The target was a bacterial urease complex component.

Target sequence: MKKQKLISNQMEKHTIATKMQKTNLKSLSRFMQILDGSFPSGVFVHSFGLEPHILKEKVKDINSLKIYLENLIIDQYSKIEFVYVKKVYEALEKEKLNLVKKLDNELGTYLTFEFAKASRDIGQNYFAQIKNLASKDIVKEYFSLIENKFCIGNEIIVLSVMAFDMDICLEDFIVMWTKKNLINIAVTTLKISRIKPSEIQKMLFEIDEILEKFDYKNIKNKITNFNPLFEEIIFAHKNLEPKLFVT

Starting minibinder sequence: GRRRRIRFNVTLISDDDEDDDPDHDMMVTVVRAVKEVLMEGAGLSLAELMEALEERLAAAFGPEQVERESDNRIRVRRPSGAQVIVTIEELPN

All structures and outcomes here were computed predictions, and none was measured in an assay.

## Mutant 1: positions 8 and 22

The p.Phe8Ile + p.Pro22Glu variant showed improved predicted binding over the starting design. In binder strand 1, Phe8 had rested against target Phe226, Pro228 and Ile233. Ile8 lay against Pro228 and Phe230 and formed a backbone hydrogen bond with Pro228. Its β-branched side chain may have suited this strand pairing. Position 22, in helix 1, made no lasting contact before or after, but neither replacement could be credited alone. Both were carried forward into the template, the best design so far, from which each new mutant was made and against which it was judged.

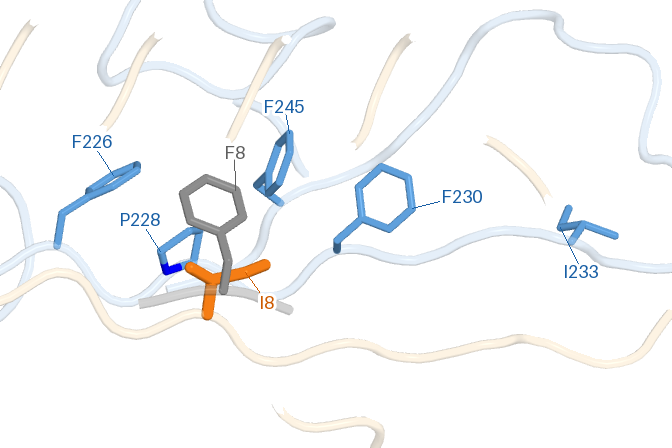
The p.Phe8Ile site beside target Phe226, Pro228 and Phe230, with the old side chain gray, the new one orange and target residues blue. In every panel, a dashed line is a polar contact in that particular model; the discussion ignores those that don't recur across predictions.

## Mutant 2: positions 42 and 84

In the presence of p.Ala42Ile + p.Val84Ile, predicted binding appeared unaffected. Binder loop residue Ala42 had only grazed target Glu232 and Asn239, whereas the larger isoleucine settled against Glu232 and Pro242. Binder position 84, in strand 4, stayed out of the interface. The added contact brought no evident net benefit.

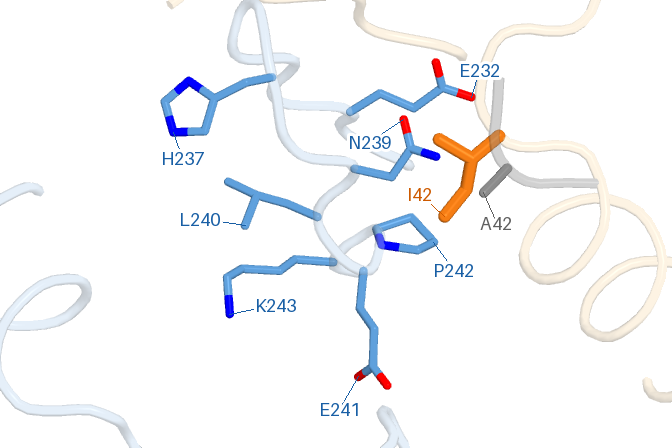
The p.Ala42Ile site with target Glu232, Asn239 and Pro242.

## Mutant 3: positions 2, 8, 22 and 65

Edited by p.Arg2Lys + p.Ile8Phe + p.Glu22Pro + p.Gln65Arg, the binder was predicted to bind less strongly. Lys2 lost the backbone hydrogen bond from strand 1 to target Ile234, and Phe8 exchanged target Phe230 for Phe226. Binder positions 22 and 65 had no stable target partners. Undoing both replacements of mutant 1 was a plausible cause.

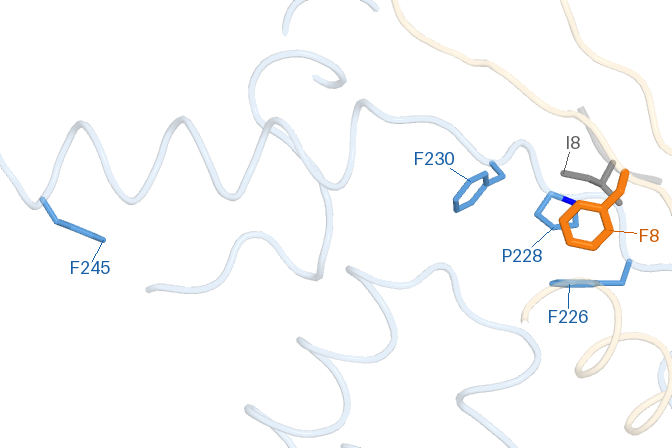
The p.Ile8Phe site with target Phe226, Pro228 and Phe230.

## Mutant 4: positions 5 and 91

The p.Arg5Lys + p.Leu91Arg variant showed essentially unchanged predicted binding. Binder Arg5, in strand 1, had touched target Leu229 and formed a salt bridge with Glu231, while Lys5 leaned on Glu232 instead. Binder loop position 91 lost its faint contact with target Leu229. That salt bridge seemed dispensable.

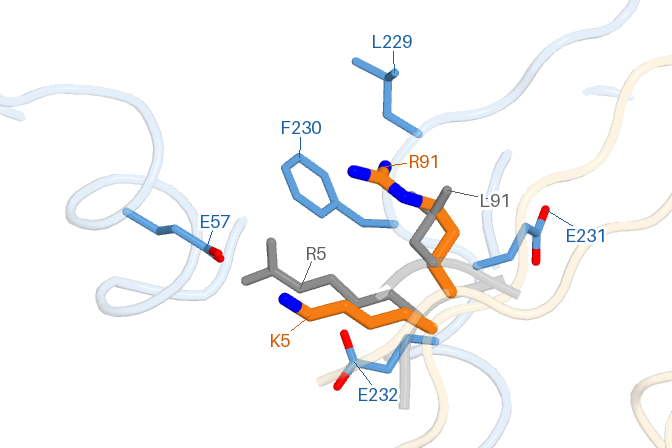
The p.Arg5Lys + p.Leu91Arg sites with target Leu229, Glu231 and Glu232.

## Mutant 5: positions 4 and 38

With p.Arg4Glu + p.Leu38Ile present, modelled binding appeared unaffected. The charge reversal in strand 1 came with loss of a salt bridge and a backbone hydrogen bond to target Glu232, and residue 38, in helix 1, left target Phe230. The binder shifted, and both new side chains met target Phe235. New contacts, including binder Val10 against target Phe226, may have offset the losses.

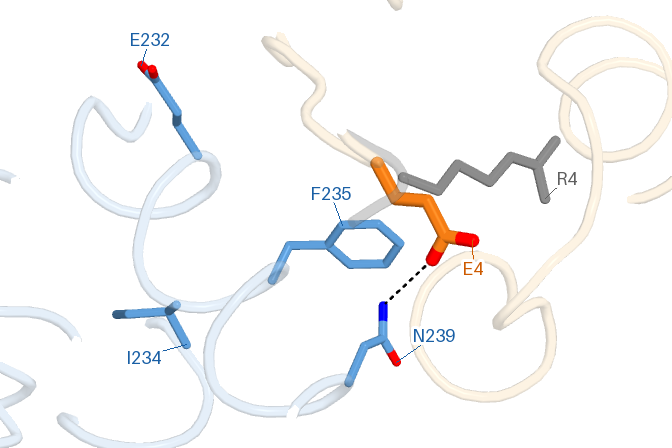
The p.Arg4Glu site with target Glu232 and Phe235.

## Mutant 6: positions 24 and 42

Edited by p.His24Ser + p.Ala42Pro, the binder was expected to bind about as strongly. His24, in helix 1, had hydrogen-bonded to target Tyr84 and Glu106 and rested against Tyr84 and Lys87. The small, polar serine bonded to target Lys102 instead, while binder Pro42 reached target Leu240. The histidine ring was apparently not essential.

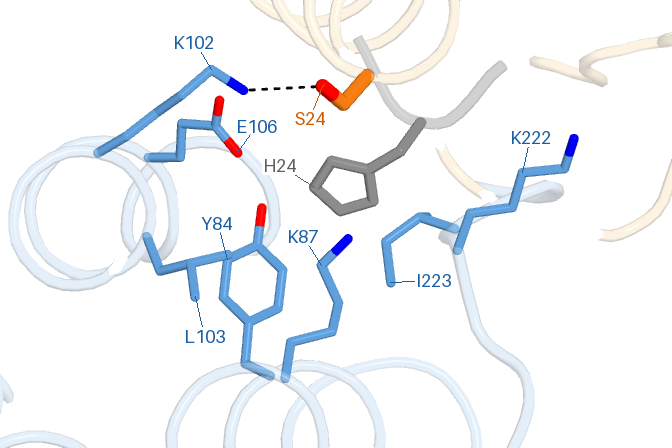
The p.His24Ser site with target Tyr84, Lys87, Lys102 and Glu106.

## Mutant 7: positions 21 and 24

The p.Asp21Gln + p.His24Gln variant showed little change in computed binding. In helix 1, neutral Gln21 gave up a salt bridge to target Lys87 and lay against Lys102. Binder Gln24 turned to target Lys222 and Ile223, hydrogen-bonding to the latter's backbone. These new partners may have made up for the old.

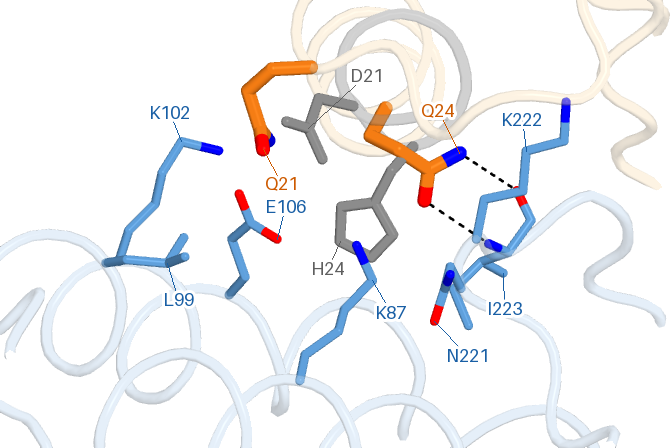
The p.Asp21Gln + p.His24Gln sites with target Lys87, Lys102, Lys222 and Ile223.

## Mutant 8: positions 4, 8, 38 and 41

In the presence of p.Arg4Asn + p.Ile8Met + p.Leu38Lys + p.Gly41Arg, predicted binding appeared diminished. The binder shifted: Asn4 lost hold of target Glu232, Met8 only brushed Pro228 and its neighbours, and Lys38 moved from Phe230 to Phe235. Binder Arg41 found no partner. Mutant 5 had tolerated similar losses at positions 4 and 38, so the loosened position 8 or the new charge at 38 may have mattered more.

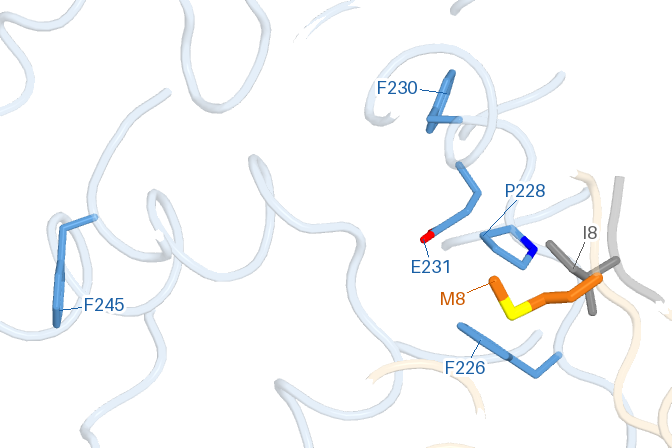
The p.Ile8Met site with target Phe226, Pro228 and Phe230.

## Mutant 9: positions 12, 24, 41 and 42

Edited by p.Leu12Trp + p.His24Phe + p.Gly41Tyr + p.Ala42Glu, the binder was predicted to bind less strongly. Trp12 kept leucine's contacts with target Lys222 and Thr224, and binder positions 41 and 42 hardly engaged. Phe24 touched more target residues than histidine had, but its ring could not hydrogen-bond to Tyr84 or Glu106. Binder Arg7 also lost target Asn227, Pro228 and Leu229. The added bulk may have disturbed the fit, although no single cause was isolated.

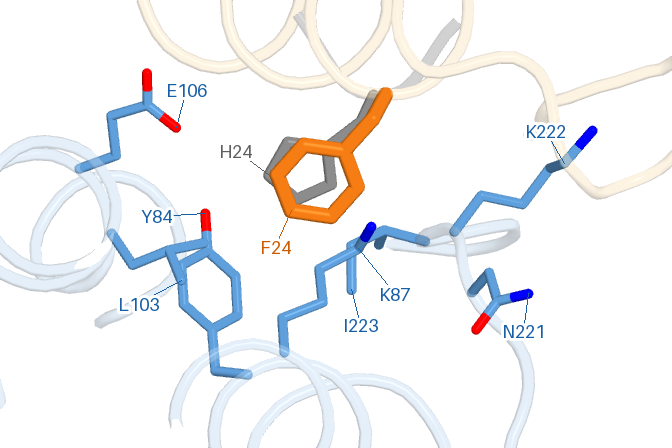
The p.His24Phe site with target Tyr84, Lys87, Leu103 and Ile223.

## Mutant 10: positions 15 and 24

The p.Asp15Asn + p.His24Asn variant showed about the same predicted binding. Binder loop residue Asn15 only skimmed target Lys222. Binder Asn24 hydrogen-bonded to the backbone of target Asn221 and Ile223, again suggesting that a polar side chain there could find alternative partners.

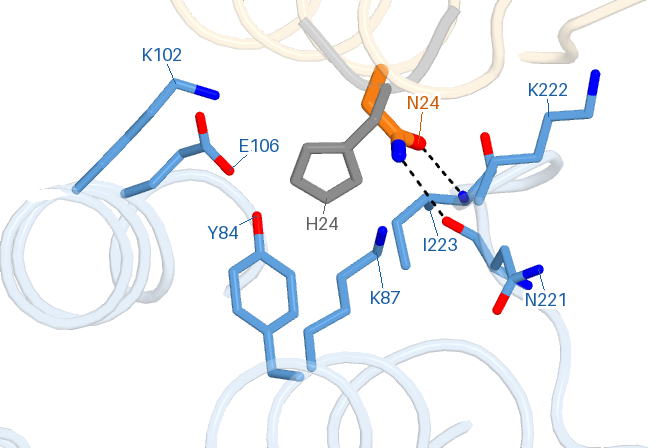
The p.His24Asn site with target Asn221, Lys222 and Ile223.

## Mutant 11: positions 2, 8, 9 and 32

With p.Arg2Lys + p.Ile8Phe + p.Asn9Ser + p.Arg32Gln present, computed binding appeared unaffected. In strand 1, Lys2 lost target Ile234, Phe8 kept Pro228 but not Phe230, and position 9 remained marginal. Gln32, in helix 1, preserved the hydrogen bond to target Thr109. Phenylalanine was thus tolerated here, which cautioned against crediting mutant 1 to Ile8 alone.

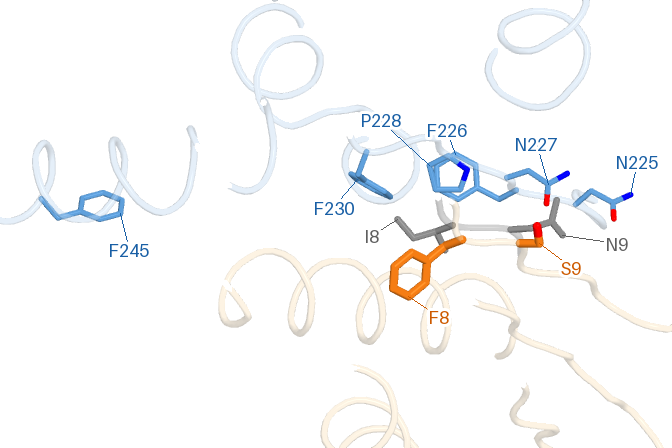
The p.Ile8Phe + p.Asn9Ser sites with target Phe226, Asn227 and Pro228.

## Mutant 12: positions 2, 8, 35 and 65

Edited by p.Arg2Lys + p.Ile8Phe + p.Lys35Met + p.Gln65Arg, the binder was expected to bind about as strongly. Lys35, in helix 1, had hydrogen-bonded to the backbone of target Gly108, Thr109 and Leu111. Methionine instead nestled among the nonpolar target residues Phe226, Pro228, Phe230 and Leu244. The other replacements, shared with mutant 3, again cost the Ile234 bond and position 8's contact with Phe230. Either Met35 compensated or keeping binder Glu22 helped, perhaps both.

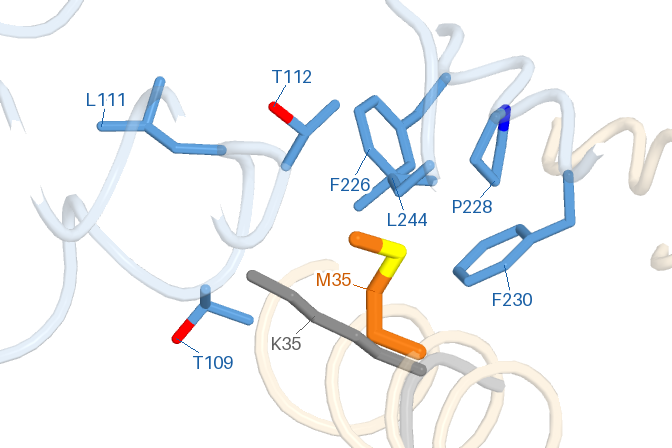
The p.Lys35Met site with target Thr109, Phe226, Phe230 and Leu244.

## Mutant 13: positions 2 and 24

The p.Arg2Lys + p.His24Asp variant showed essentially unchanged modelled binding. This time binder Lys2 retained the backbone bond to target Ile234. Binder Asp24 traded histidine's contacts for a salt bridge with target Lys87, apparently an even exchange.

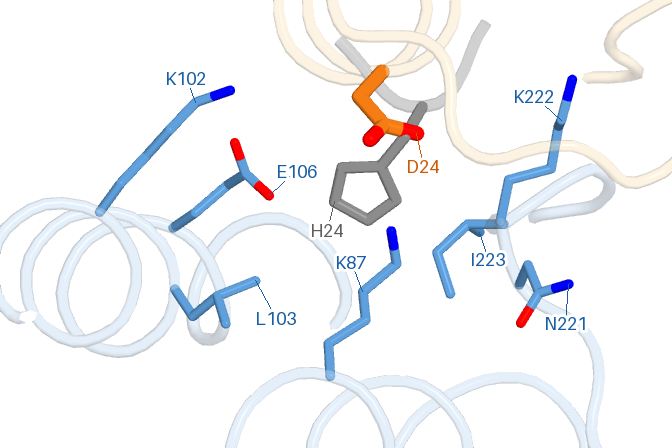
The p.His24Asp site with target Lys87, Lys102 and Glu106.

## Mutant 14: positions 1 and 27

In the presence of p.Gly1Ser + p.Met27Tyr, predicted binding appeared diminished. Met27, in helix 1, had fitted against target Tyr110, Ile223 and Asn225. Tyrosine kept these, added Thr224 and hydrogen-bonded to the target backbone, while binder position 1 lost only faint contacts. However, binder Asp23 lost its salt bridge with target Lys222, so the rigid ring may have unsettled its surroundings.

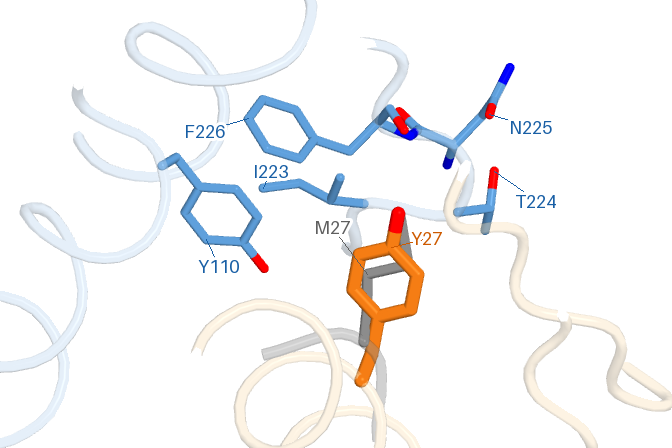
The p.Met27Tyr site with target Tyr110, Ile223 and Asn225.

## Mutant 15: positions 3, 6, 16 and 42

Edited by p.Arg3His + p.Ile6Arg + p.Asp16Tyr + p.Ala42Arg, the binder was predicted to bind less strongly. His3 lost the salt bridge to target Glu231, Arg6 the backbone pairing with Phe230, and loop residue Tyr16 a hydrogen bond to Lys222. The binder shifted, also breaking the backbone bond from its Arg4 to target Glu232. Disrupted strand pairing probably outweighed the new salt bridge from binder Arg42 to that glutamate.

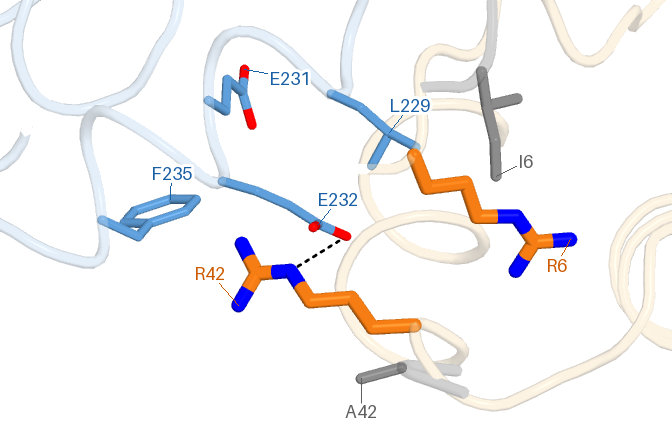
The p.Ile6Arg + p.Ala42Arg sites with target Leu229, Glu232 and Phe235, the old binder overlaid on the new pose.

## Mutant 16: positions 11 and 27

The p.Thr11Asn + p.Met27Leu variant showed reduced predicted binding. Asn11, in strand 1, lost threonine's hydrogen bond to target Asn225. Binder Leu27 kept target Tyr110 and Ile223 but exchanged Asn225 for Thr224. Either the missing bond or a poorer fit of branched leucine could have been responsible.

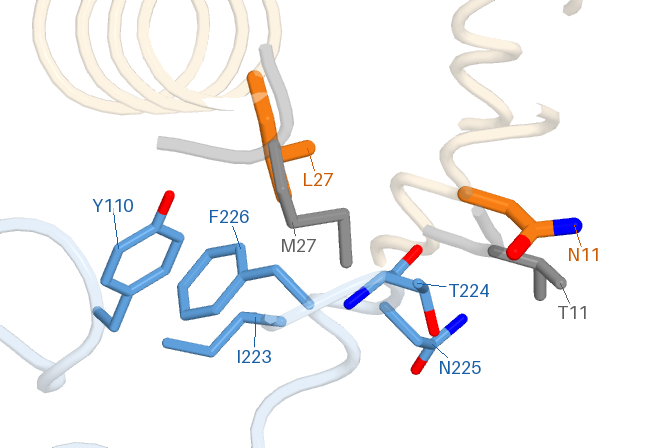
The p.Thr11Asn + p.Met27Leu sites with target Tyr110, Thr224 and Asn225.

## Mutant 17: positions 24, 26, 42 and 46

In the presence of p.His24Asp + p.Met26Phe + p.Ala42Ile + p.Leu46Ile, predicted binding appeared enhanced. Binder Asp24 paired with target Lys87, and binder Ile42 rested on target Glu232, but both had appeared in neutral mutants. Phe26 and Ile46, in helices 1 and 2, made no lasting target contact and may have adjusted the binder's own packing. Elsewhere, binder Val10 gained target Phe226, and binder Asp17 engaged target Lys220 and Asn221 as Asp20 let go. The contacts did not single out a cause. All four replacements entered the template.

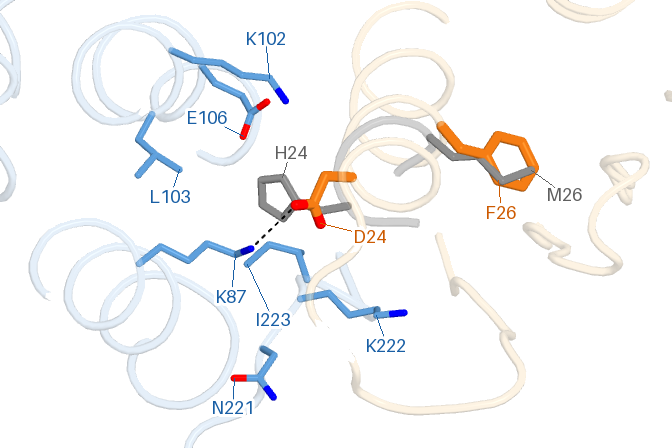
The p.His24Asp + p.Met26Phe sites with target Lys87, Lys102 and Lys222.

## Mutant 18: positions 36 and 50

Edited by p.Glu36Arg + p.Met50Leu, the new template was expected to bind about as strongly. Neither position, in helices 1 and 2 respectively, held a target contact before or after, and neither replacement was kept.

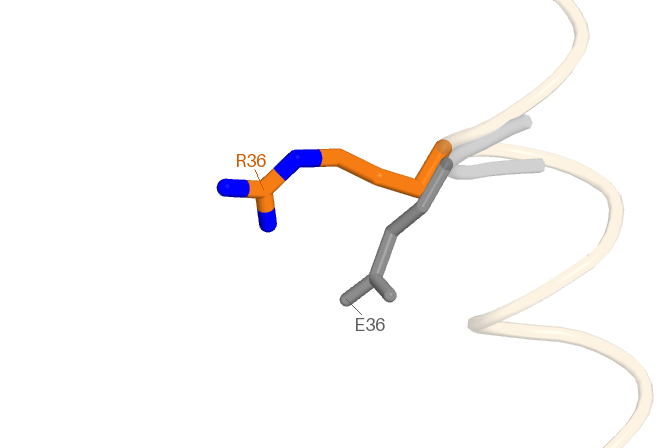
The p.Glu36Arg site, with no target residue close enough to draw.

## What the predictions favored

Mutant 17 was the best design overall, with predicted binding far better than at the start and a confidently modelled interface. It carried p.Phe8Ile + p.Pro22Glu + p.His24Asp + p.Met26Phe + p.Ala42Ile + p.Leu46Ile.

Final sequence: GRRRRIRINVTLISDDDEDDDEDDDFMVTVVRAVKEVLMEGIGLSIAELMEALEERLAAAFGPEQVERESDNRIRVRRPSGAQVIVTIEELPN

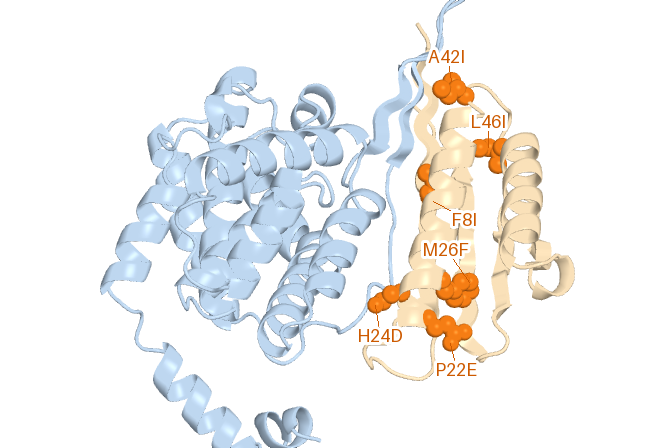
The final complex, with the target pale blue, the binder pale orange and side chains that differ from the start as orange spheres.

The predictions favored a binder strand paired along target residues 224 to 234 through the backbone of Arg2, Arg4, Ile6, Ile8, Val10 and Leu12. Its nonpolar, β-branched residues at 6, 8 and 10 covered target Phe230, Pro228 and Phe226. Binder Thr11 bonded to target Asn225, while arginines 3 to 5 met target glutamates, although those at 4 and 5 proved replaceable.

In helix 1, the favored design set nonpolar side chains at 27, 28 and 31 against target Tyr110, and at 38 and 39 against Phe230. Binder aspartates 23 to 25 faced target Lys222, Lys87 and Lys102. Position 24 accepted several polar residues, and position 35 either lysine or methionine. Binder Glu22, Phe26 and Ile46 were worth keeping despite lacking direct contacts.

The predictions argued against tyrosine or leucine at 27, asparagine at 11, phenylalanine at 24, and arginine at 6 or methionine at 8, where strand pairing was lost. Each warning was an inference from mutants with several replacements.